A tyrosine on one of the target's helices lay among the nanobody's aromatic side chains, offering both a ring to pack against and a hydroxyl for hydrogen bonding. That target was a putative Fis-like DNA-binding protein from Pseudomonadota. Every verdict on binding came from a computed assessment of a predicted structure, with nothing measured.

The target sequence: MNLATPDSERSRATRKERRQAPAPLSQLVRQALDDYFEQLDGAEPSDLYHLVMAQAEQPLLERVMRHTGGNQTRAAALLGISRATLRKKLALYNIE

The starting nanobody: EVQLVESGGGLVQAGGSLRLSCVASGIITDNNALAWYRQPPGNERDWVATIYVRLLRYADSVKGRFTVSRDNAKNTLYLQMNSLEPEDTATYYCWDFNRLIWGQGTLVTVSS

A model of the two together, with the target as the first chain:
Amino acid sequence: MNLATPDSERSRATRKERRQAPAPLSQLVRQALDDYFEQLDGAEPSDLYHLVMAQAEQPLLERVMRHTGGNQTRAAALLGISRATLRKKLALYNIE
Amino acid sequence: EVQLVESGGGLVQAGGSLRLSCVASGIITDNNALAWYRQPPGNERDWVATIYVRLLRYADSVKGRFTVSRDNAKNTLYLQMNSLEPEDTATYYCWDFNRLIWGQGTLVTVSS
Repeated sequence: MNLATPDSERSRATRKERRQAPAPLSQLVRQALDDYFEQLDGAEPSDLYHLVMAQAEQPLLERVMRHTGGNQTRAAALLGISRATLRKKLALYNIE
Repeated sequence: EVQLVESGGGLVQAGGSLRLSCVASGIITDNNALAWYRQPPGNERDWVATIYVRLLRYADSVKGRFTVSRDNAKNTLYLQMNSLEPEDTATYYCWDFNRLIWGQGTLVTVSS
């Protein structure tokens, strides 16, 4: 019995998921902003950077904190930011 | 369908104060990014202020004079306007960024 066989299940799953893969994050952001600009019709967008970044940052922090079971040290490491920075952001979004 | 209805506009002397309200017919939480815009006569709508969770942002022209706040139990967004100037004359609109809806507007006129 040969144990050197590659993992063909992973390859097949990758090909099927590629055909039905979810949209990349960048595409989701593009679509949301296209919808936003369309609905603003005639209004001048302003302060968009802070609003959009906050709308992306809050769910990022929530999901990473859930993933680490509330462990801020692990969450900060996964995010690539200092623990002090993480704590400041968690307070901003009322995340415990 | 959720609707936003502004109120509290009116005529006020320069240096005066007004408090605007925007009542939503649906539930508002901290996860709703809510904003005030204003449209001076003959001009486009300009951003005034945004509230999202504890993030409070203001246009430079209103900083220190205007305060945005919300009462989620009442599904209401507020704009406290102090030290009003004639340049603040506009129709004020509330905006829900997440639902992508505008209110109907309330007129504020600041006289010299």

Numbering ran sequentially along each chain, without an antibody scheme. The tyrosine was the target's Tyr36, and against it lay Trp95, Phe97 and Leu100 from the binder's CDR3 loop. CDR2 covered another patch, reaching from the target's Asp47 and His50 across to Gln58 and Tyr93, while framework residues met the target's loop around Ala43. This design was the first incumbent, the running best on which each candidate was built and against which it was judged.

## Candidate 1: positions 98 and 100

The binder received leucine in place of Asn98 and asparagine in place of Leu100. Predicted affinity decreased. Asn98 had hydrogen-bonded to the target's Gln55, and Leu100 had rested against its Asp35, Tyr36 and Gln39. Exchanging polar and greasy side chains may have mismatched both spots, although no reliable pose emerged to show how.

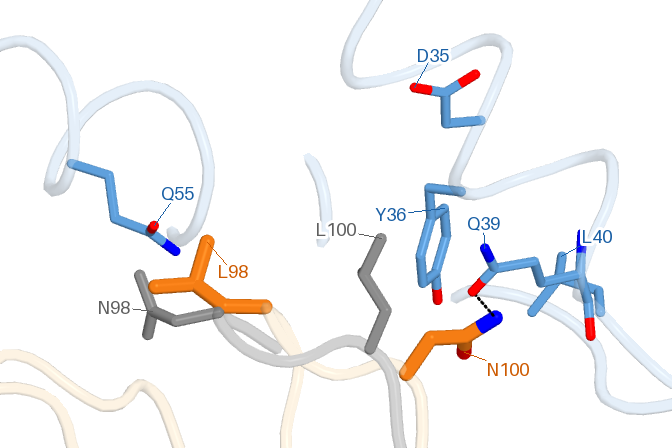
Leucine in place of Asn98 and asparagine in place of Leu100, with old side chains gray, new ones orange, and target residues including Tyr36, Gln39 and Gln55 blue. Only one of the repeated predictions is pictured each time, with dashes for its possible hydrogen bonds; the discussion ignores those that don't recur across predictions.

## Candidate 2: position 97

With isoleucine in place of Phe97, predicted affinity was essentially unchanged. Isoleucine still met the target's Tyr36 and Leu51 but no longer reached Gln55, and the binder's Tyr37 lost its hydrogen bond to Tyr36. A smaller hydrophobic side chain apparently sufficed, but the incumbent stayed.

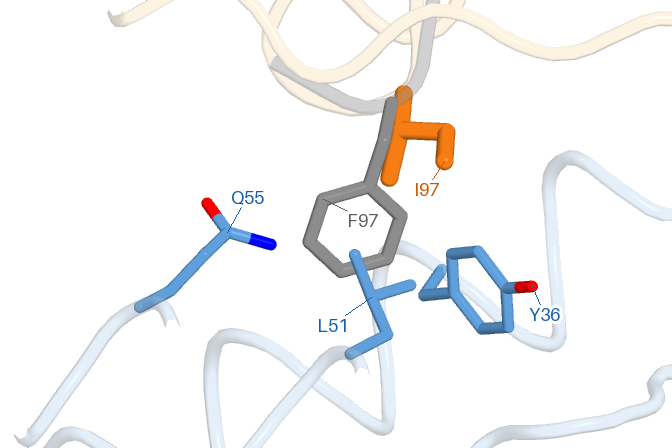
Isoleucine in place of Phe97, beside the target's Tyr36, Leu51 and Gln55.

## Candidate 3: positions 50, 54 and 100

Next came proline in place of Thr50, methionine in place of Arg54 and phenylalanine in place of Leu100. Predicted affinity decreased sharply, and the complex could not be modelled with confidence. Arg54 had hydrogen-bonded to the target's Asn94 and Ala91 backbone, a role methionine's side chain could hardly fill. Proline might also have distorted the binder's backbone, so the blame could not be assigned.

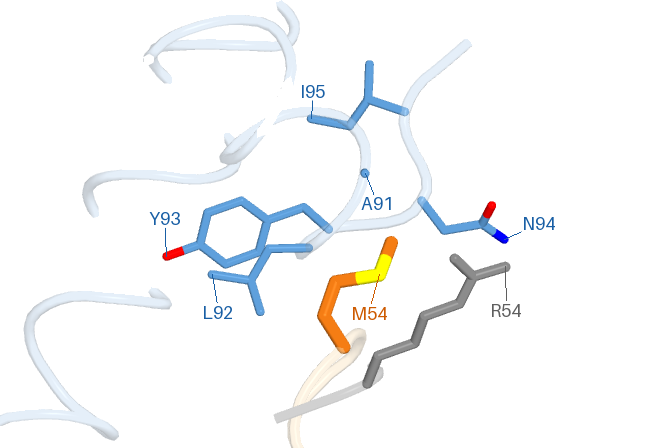
Methionine in place of Arg54, near the target's Ala91, Leu92 and Asn94.

## Candidate 4: positions 52 and 57

Aspartate in place of Tyr52, together with asparagine in place of Arg57, brought a large decrease in predicted affinity. Tyr52 had lain against the target's Ala54, Gln55, Gln58 and Tyr93, while Arg57 had formed a salt bridge with Asp47 and a hydrogen bond to His50. The new arrangement was uncertain, but putting a small charged group where a ring had packed was plausibly costly.

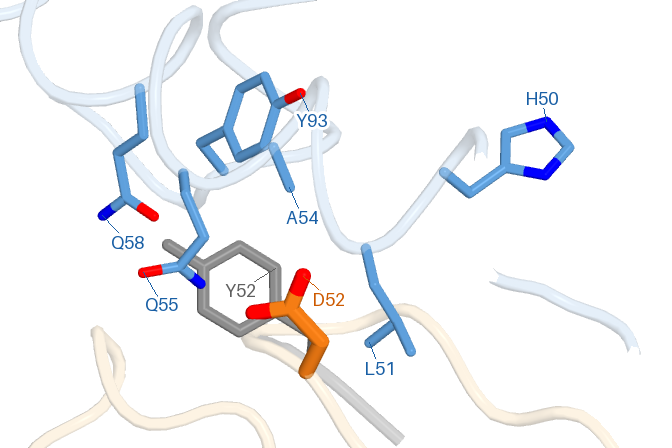
Aspartate in place of Tyr52, among the target's Ala54, Gln55, Gln58 and Tyr93.

## Candidate 5: positions 50, 55 and 97

This candidate combined histidine in place of Thr50, histidine in place of Leu55 and isoleucine in place of Phe97. Predicted affinity fell steeply, leaving no trustworthy pose. Because the isoleucine had been tolerated alone, suspicion fell on the histidines or the combination. Thr50 and Leu55 had only grazed the target, so their contacts explained little.

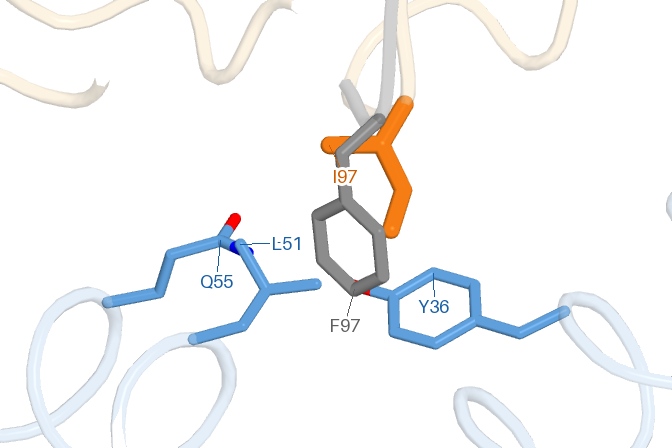
Isoleucine in place of Phe97, with the target's Tyr36, Leu51 and Gln55.

## Candidate 6: positions 54, 55 and 97

With phenylalanine in place of Arg54, arginine in place of Leu55 and tyrosine in place of Phe97, predicted affinity decreased greatly. The substitutions removed Arg54's hydrogen-bonding side chain, put a charge near the target's Leu92 and added a hydroxyl near its Leu51. Any of these could have mattered, and the binder's placement was too doubtful to tell.

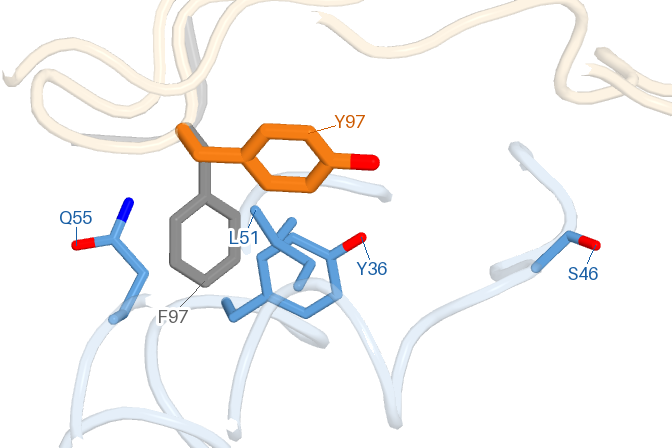
Tyrosine in place of Phe97, laid onto the incumbent's pose beside the target's Tyr36, Ser46, Leu51 and Gln55.

## Candidate 7: positions 55 and 95

Lysine in place of Leu55 was paired with phenylalanine in place of Trp95. The decrease in predicted affinity was large. Trp95 had spanned the target's Tyr36, Gln39 and Leu40, which a smaller ring might have covered poorly. No dependable structure emerged, however, and the lysine's share could not be separated.

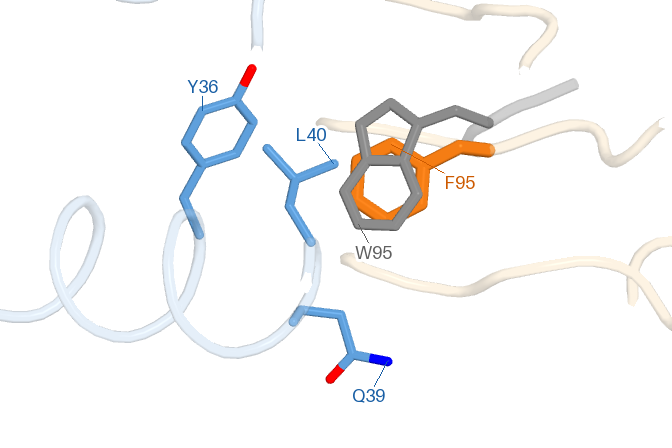
Phenylalanine in place of Trp95, by the target's Tyr36, Gln39 and Leu40.

## Candidate 8: positions 28, 52 and 57

Here the binder took leucine in place of Ile28, leucine in place of Tyr52 and histidine in place of Arg57. Predicted affinity decreased, and the docking became uncertain. Ile28 had made no lasting contact, which pointed toward the CDR2 substitutions. Leucine perhaps fitted less well than a flat ring against the target's Gln55 and Tyr93.

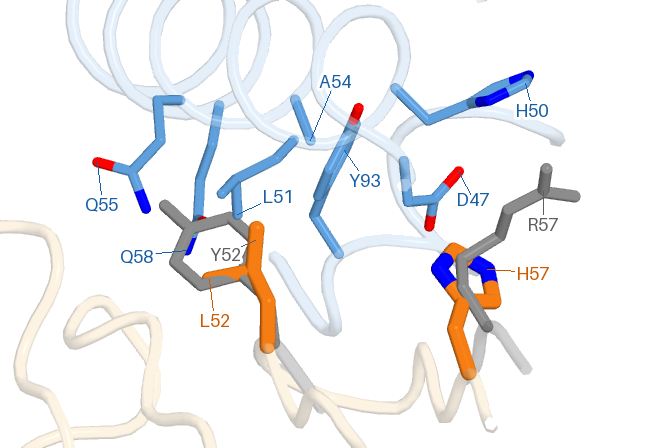
Leucine in place of Tyr52 and histidine in place of Arg57, near the target's Asp47, His50, Gln55 and Tyr93.

## Candidate 9: positions 28 and 52

Leucine in place of Ile28 was paired with phenylalanine in place of Tyr52. Predicted affinity increased. The ring kept its packing against the target's Ala54, Gln55, Gln58 and Tyr93, although Gln58 lost its hydrogen bonds to binder positions 52 and 31. Those bonds seemed dispensable, but the contacts did not explain the gain, since Leu28 made no steady contact either. Both substitutions entered the new incumbent.

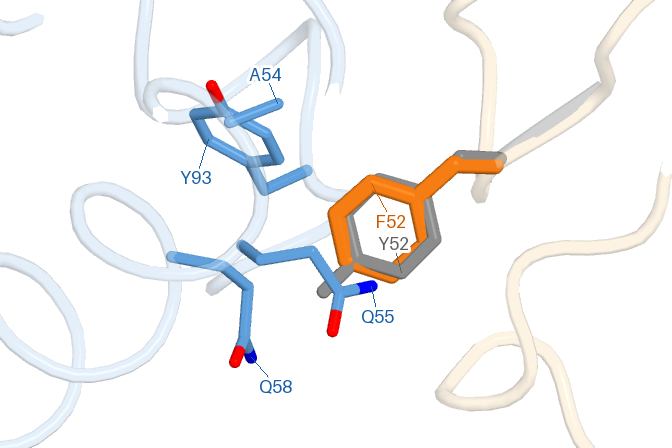
Phenylalanine in place of Tyr52, among the target's Ala54, Gln55, Gln58 and Tyr93.

## Candidate 10: positions 31, 52 and 53

With serine in place of Asn31, tyrosine in place of Phe52 and tryptophan in place of Val53, predicted affinity rose. Trp53 kept valine's contacts with the target's Tyr93 and Asn94 and extended to Gln58, while the binder's Leu55 settled against Leu92. Tyr52 packed as phenylalanine had, and Ser31 merely brushed the target's Gln55. The broad indole was thus a plausible contributor, though never tested alone. All three substitutions were carried forward.

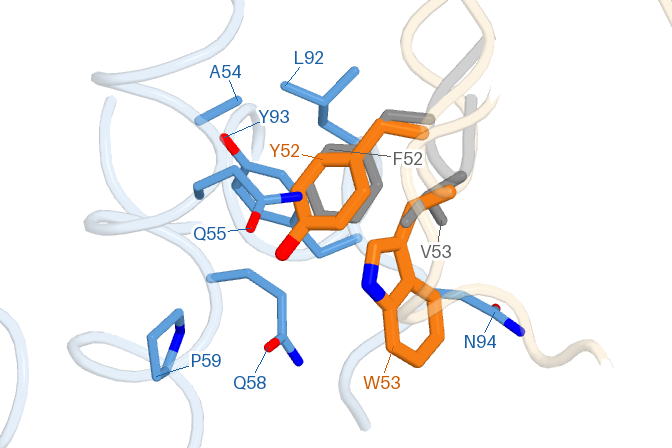
Tyrosine in place of Phe52 and tryptophan in place of Val53, near the target's Gln55, Gln58, Tyr93 and Asn94.

## Candidate 11: positions 31 and 98

Aspartate in place of Ser31 and phenylalanine in place of Asn98 decreased predicted affinity. Asn98's hydrogen bond to the target's Gln55 disappeared, and the phenyl ring found no consistent partner. Asp31 only skimmed the target's Gln58, so the binder appeared to have surrendered a polar contact for little in return.

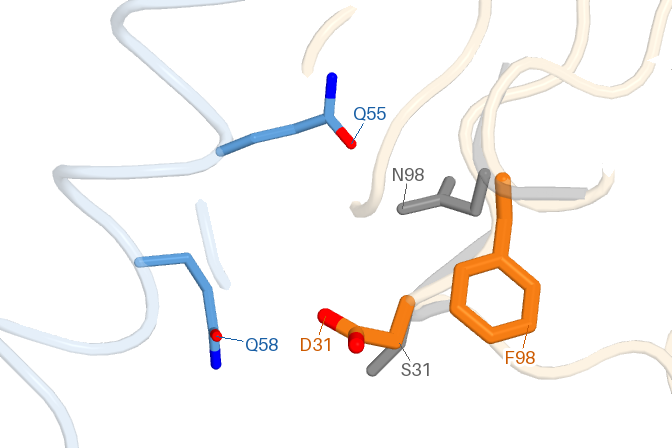
Aspartate in place of Ser31 and phenylalanine in place of Asn98, with the target's Gln55 and Gln58.

## Candidate 12: positions 31, 52 and 57

This candidate carried glycine in place of Ser31, phenylalanine in place of Tyr52 and tyrosine in place of Arg57. A decrease in predicted affinity followed. Contacts at positions 31 and 52 held steady, while Tyr57 lay against the target's His50 without arginine's salt bridge or hydrogen bond. Yet the binder gained packing on the target's Leu51 and Tyr93, and these mixed changes identified no clear cause.

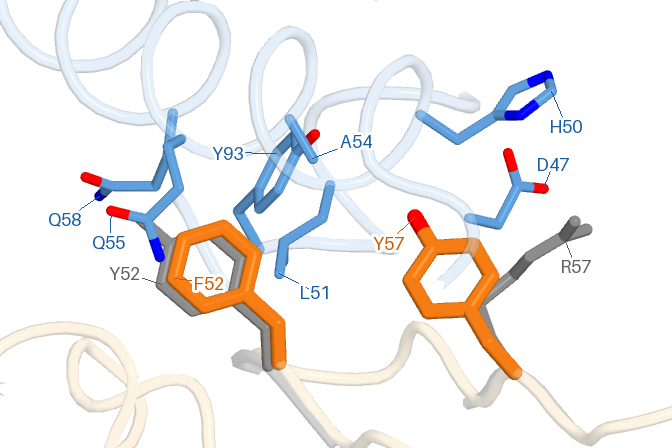
Phenylalanine in place of Tyr52 and tyrosine in place of Arg57, near the target's Asp47, His50, Leu51 and Tyr93.

## Candidate 13: position 57

Leucine in place of Arg57, on its own, increased predicted affinity. Leucine kept the packing against the target's His50 while giving up the hydrogen bond to it and the salt bridge with Asp47. Elsewhere, the binder's Ala33 met the target's Leu51, its Tyr37 met Pro45, and its Trp47 formed a backbone hydrogen bond with Glu44, although Leu55 eased away from Leu92. A compact side chain may have let the nanobody seat itself better, outweighing the lost charge pair. This candidate became the incumbent.

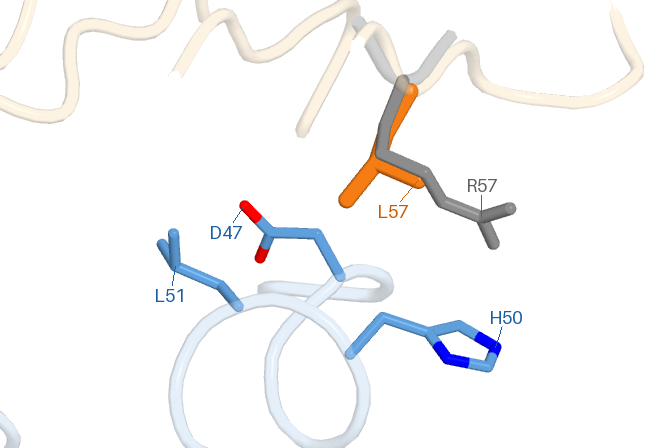
Leucine in place of Arg57, beside the target's Asp47, His50 and Leu51.

## Candidate 14: positions 54 and 55

Then came isoleucine in place of Arg54 and isoleucine in place of Leu55. Predicted affinity decreased sharply, with no convincing bound arrangement. In the incumbent, Arg54 had leaned on the target's Leu92 and shared a backbone hydrogen bond with it. Adjacent side chains that branched close to the backbone might have disfavored the loop shape behind that pairing.

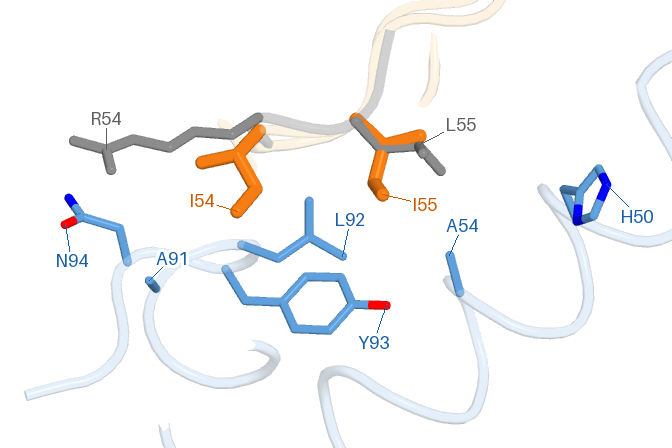
Isoleucine in place of both Arg54 and Leu55, laid onto the incumbent's pose near the target's His50, Leu92 and Asn94.

## Candidate 15: positions 33 and 52

Glutamine in place of Ala33 and leucine in place of Tyr52 produced a large drop in predicted affinity. Both original residues had touched the target's Leu51. No firm pose was available, but glutamine may have crowded a space suited to a methyl group, and leucine again removed the ring at position 52.

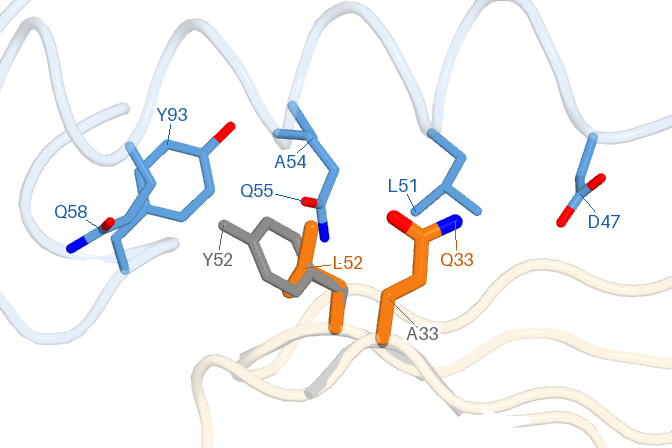
Glutamine in place of Ala33 and leucine in place of Tyr52, laid onto the incumbent's pose by the target's Leu51, Gln55 and Tyr93.

## Candidate 16: position 95

With phenylalanine in place of Trp95 as the only substitution, predicted affinity decreased greatly. The smaller ring still met the target's Tyr36 and Gln39 but lost Leu40. The contacts that binder residues Ala33, Tyr37 and Trp47 had gained in candidate 13 also vanished, suggesting that the full indole helped position the wider interface.

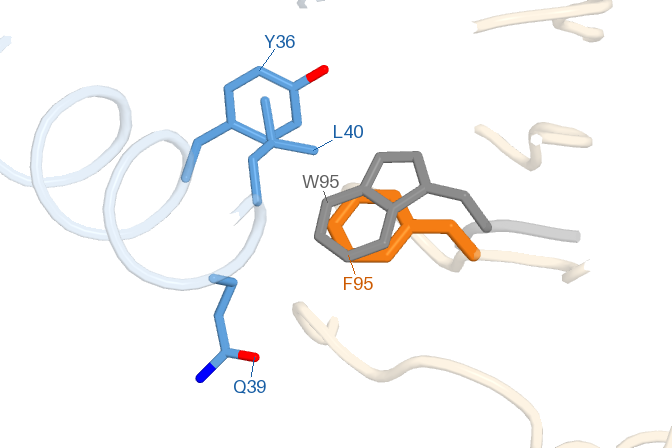
Phenylalanine in place of Trp95, with the target's Tyr36, Gln39 and Leu40.

## What the predictions favored

The best design was candidate 13, with predicted affinity far above the start and a confidently modelled interface. It carried leucine in place of Ile28, serine in place of Asn31, tryptophan in place of Val53 and leucine in place of Arg57.

Its sequence: EVQLVESGGGLVQAGGSLRLSCVASGILTDSNALAWYRQPPGNERDWVATIYWRLLLYADSVKGRFTVSRDNAKNTLYLQMNSLEPEDTATYYCWDFNRLIWGQGTLVTVSS

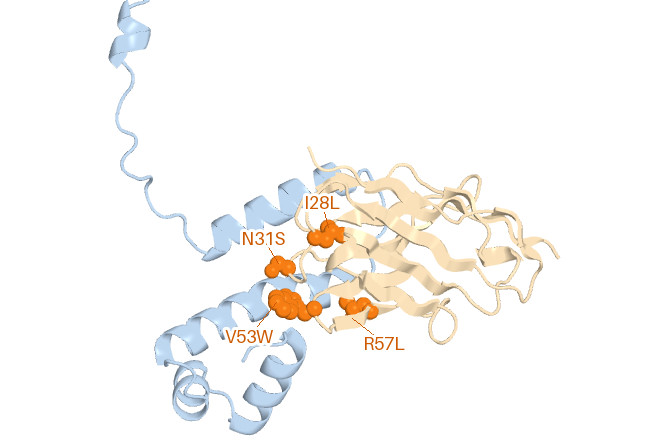
The whole final complex, with the target pale blue, the binder pale orange and side chains that differ from the start as orange spheres.

Around the target's Tyr36 and Leu40, the predictions favored broad hydrophobic coverage, most clearly tryptophan at binder position 95, supported by Leu100 and Trp102. Position 97 accepted phenylalanine or isoleucine, and position 98 appeared to prefer a polar partner for the target's Gln55. Against the target's Gln58 and Tyr93, the better designs offered an aromatic ring at 52 and tryptophan at 53. At 57, leucine was preferred to arginine despite the acidic target residue nearby. The binder's Arg54 held the backbone of the target's Leu92, while framework residues Tyr37, Arg45 and Trp47 lined the stretch from Ala43 to Asp47.

The clearest thing to avoid was shrinking Trp95. Less certainly, because those substitutions came in combinations, the predictions also disfavored losing the ring at 52, enlarging Ala33, putting hydrophobic residues at 54 or 98, and replacing Thr50, Leu55 or Leu100.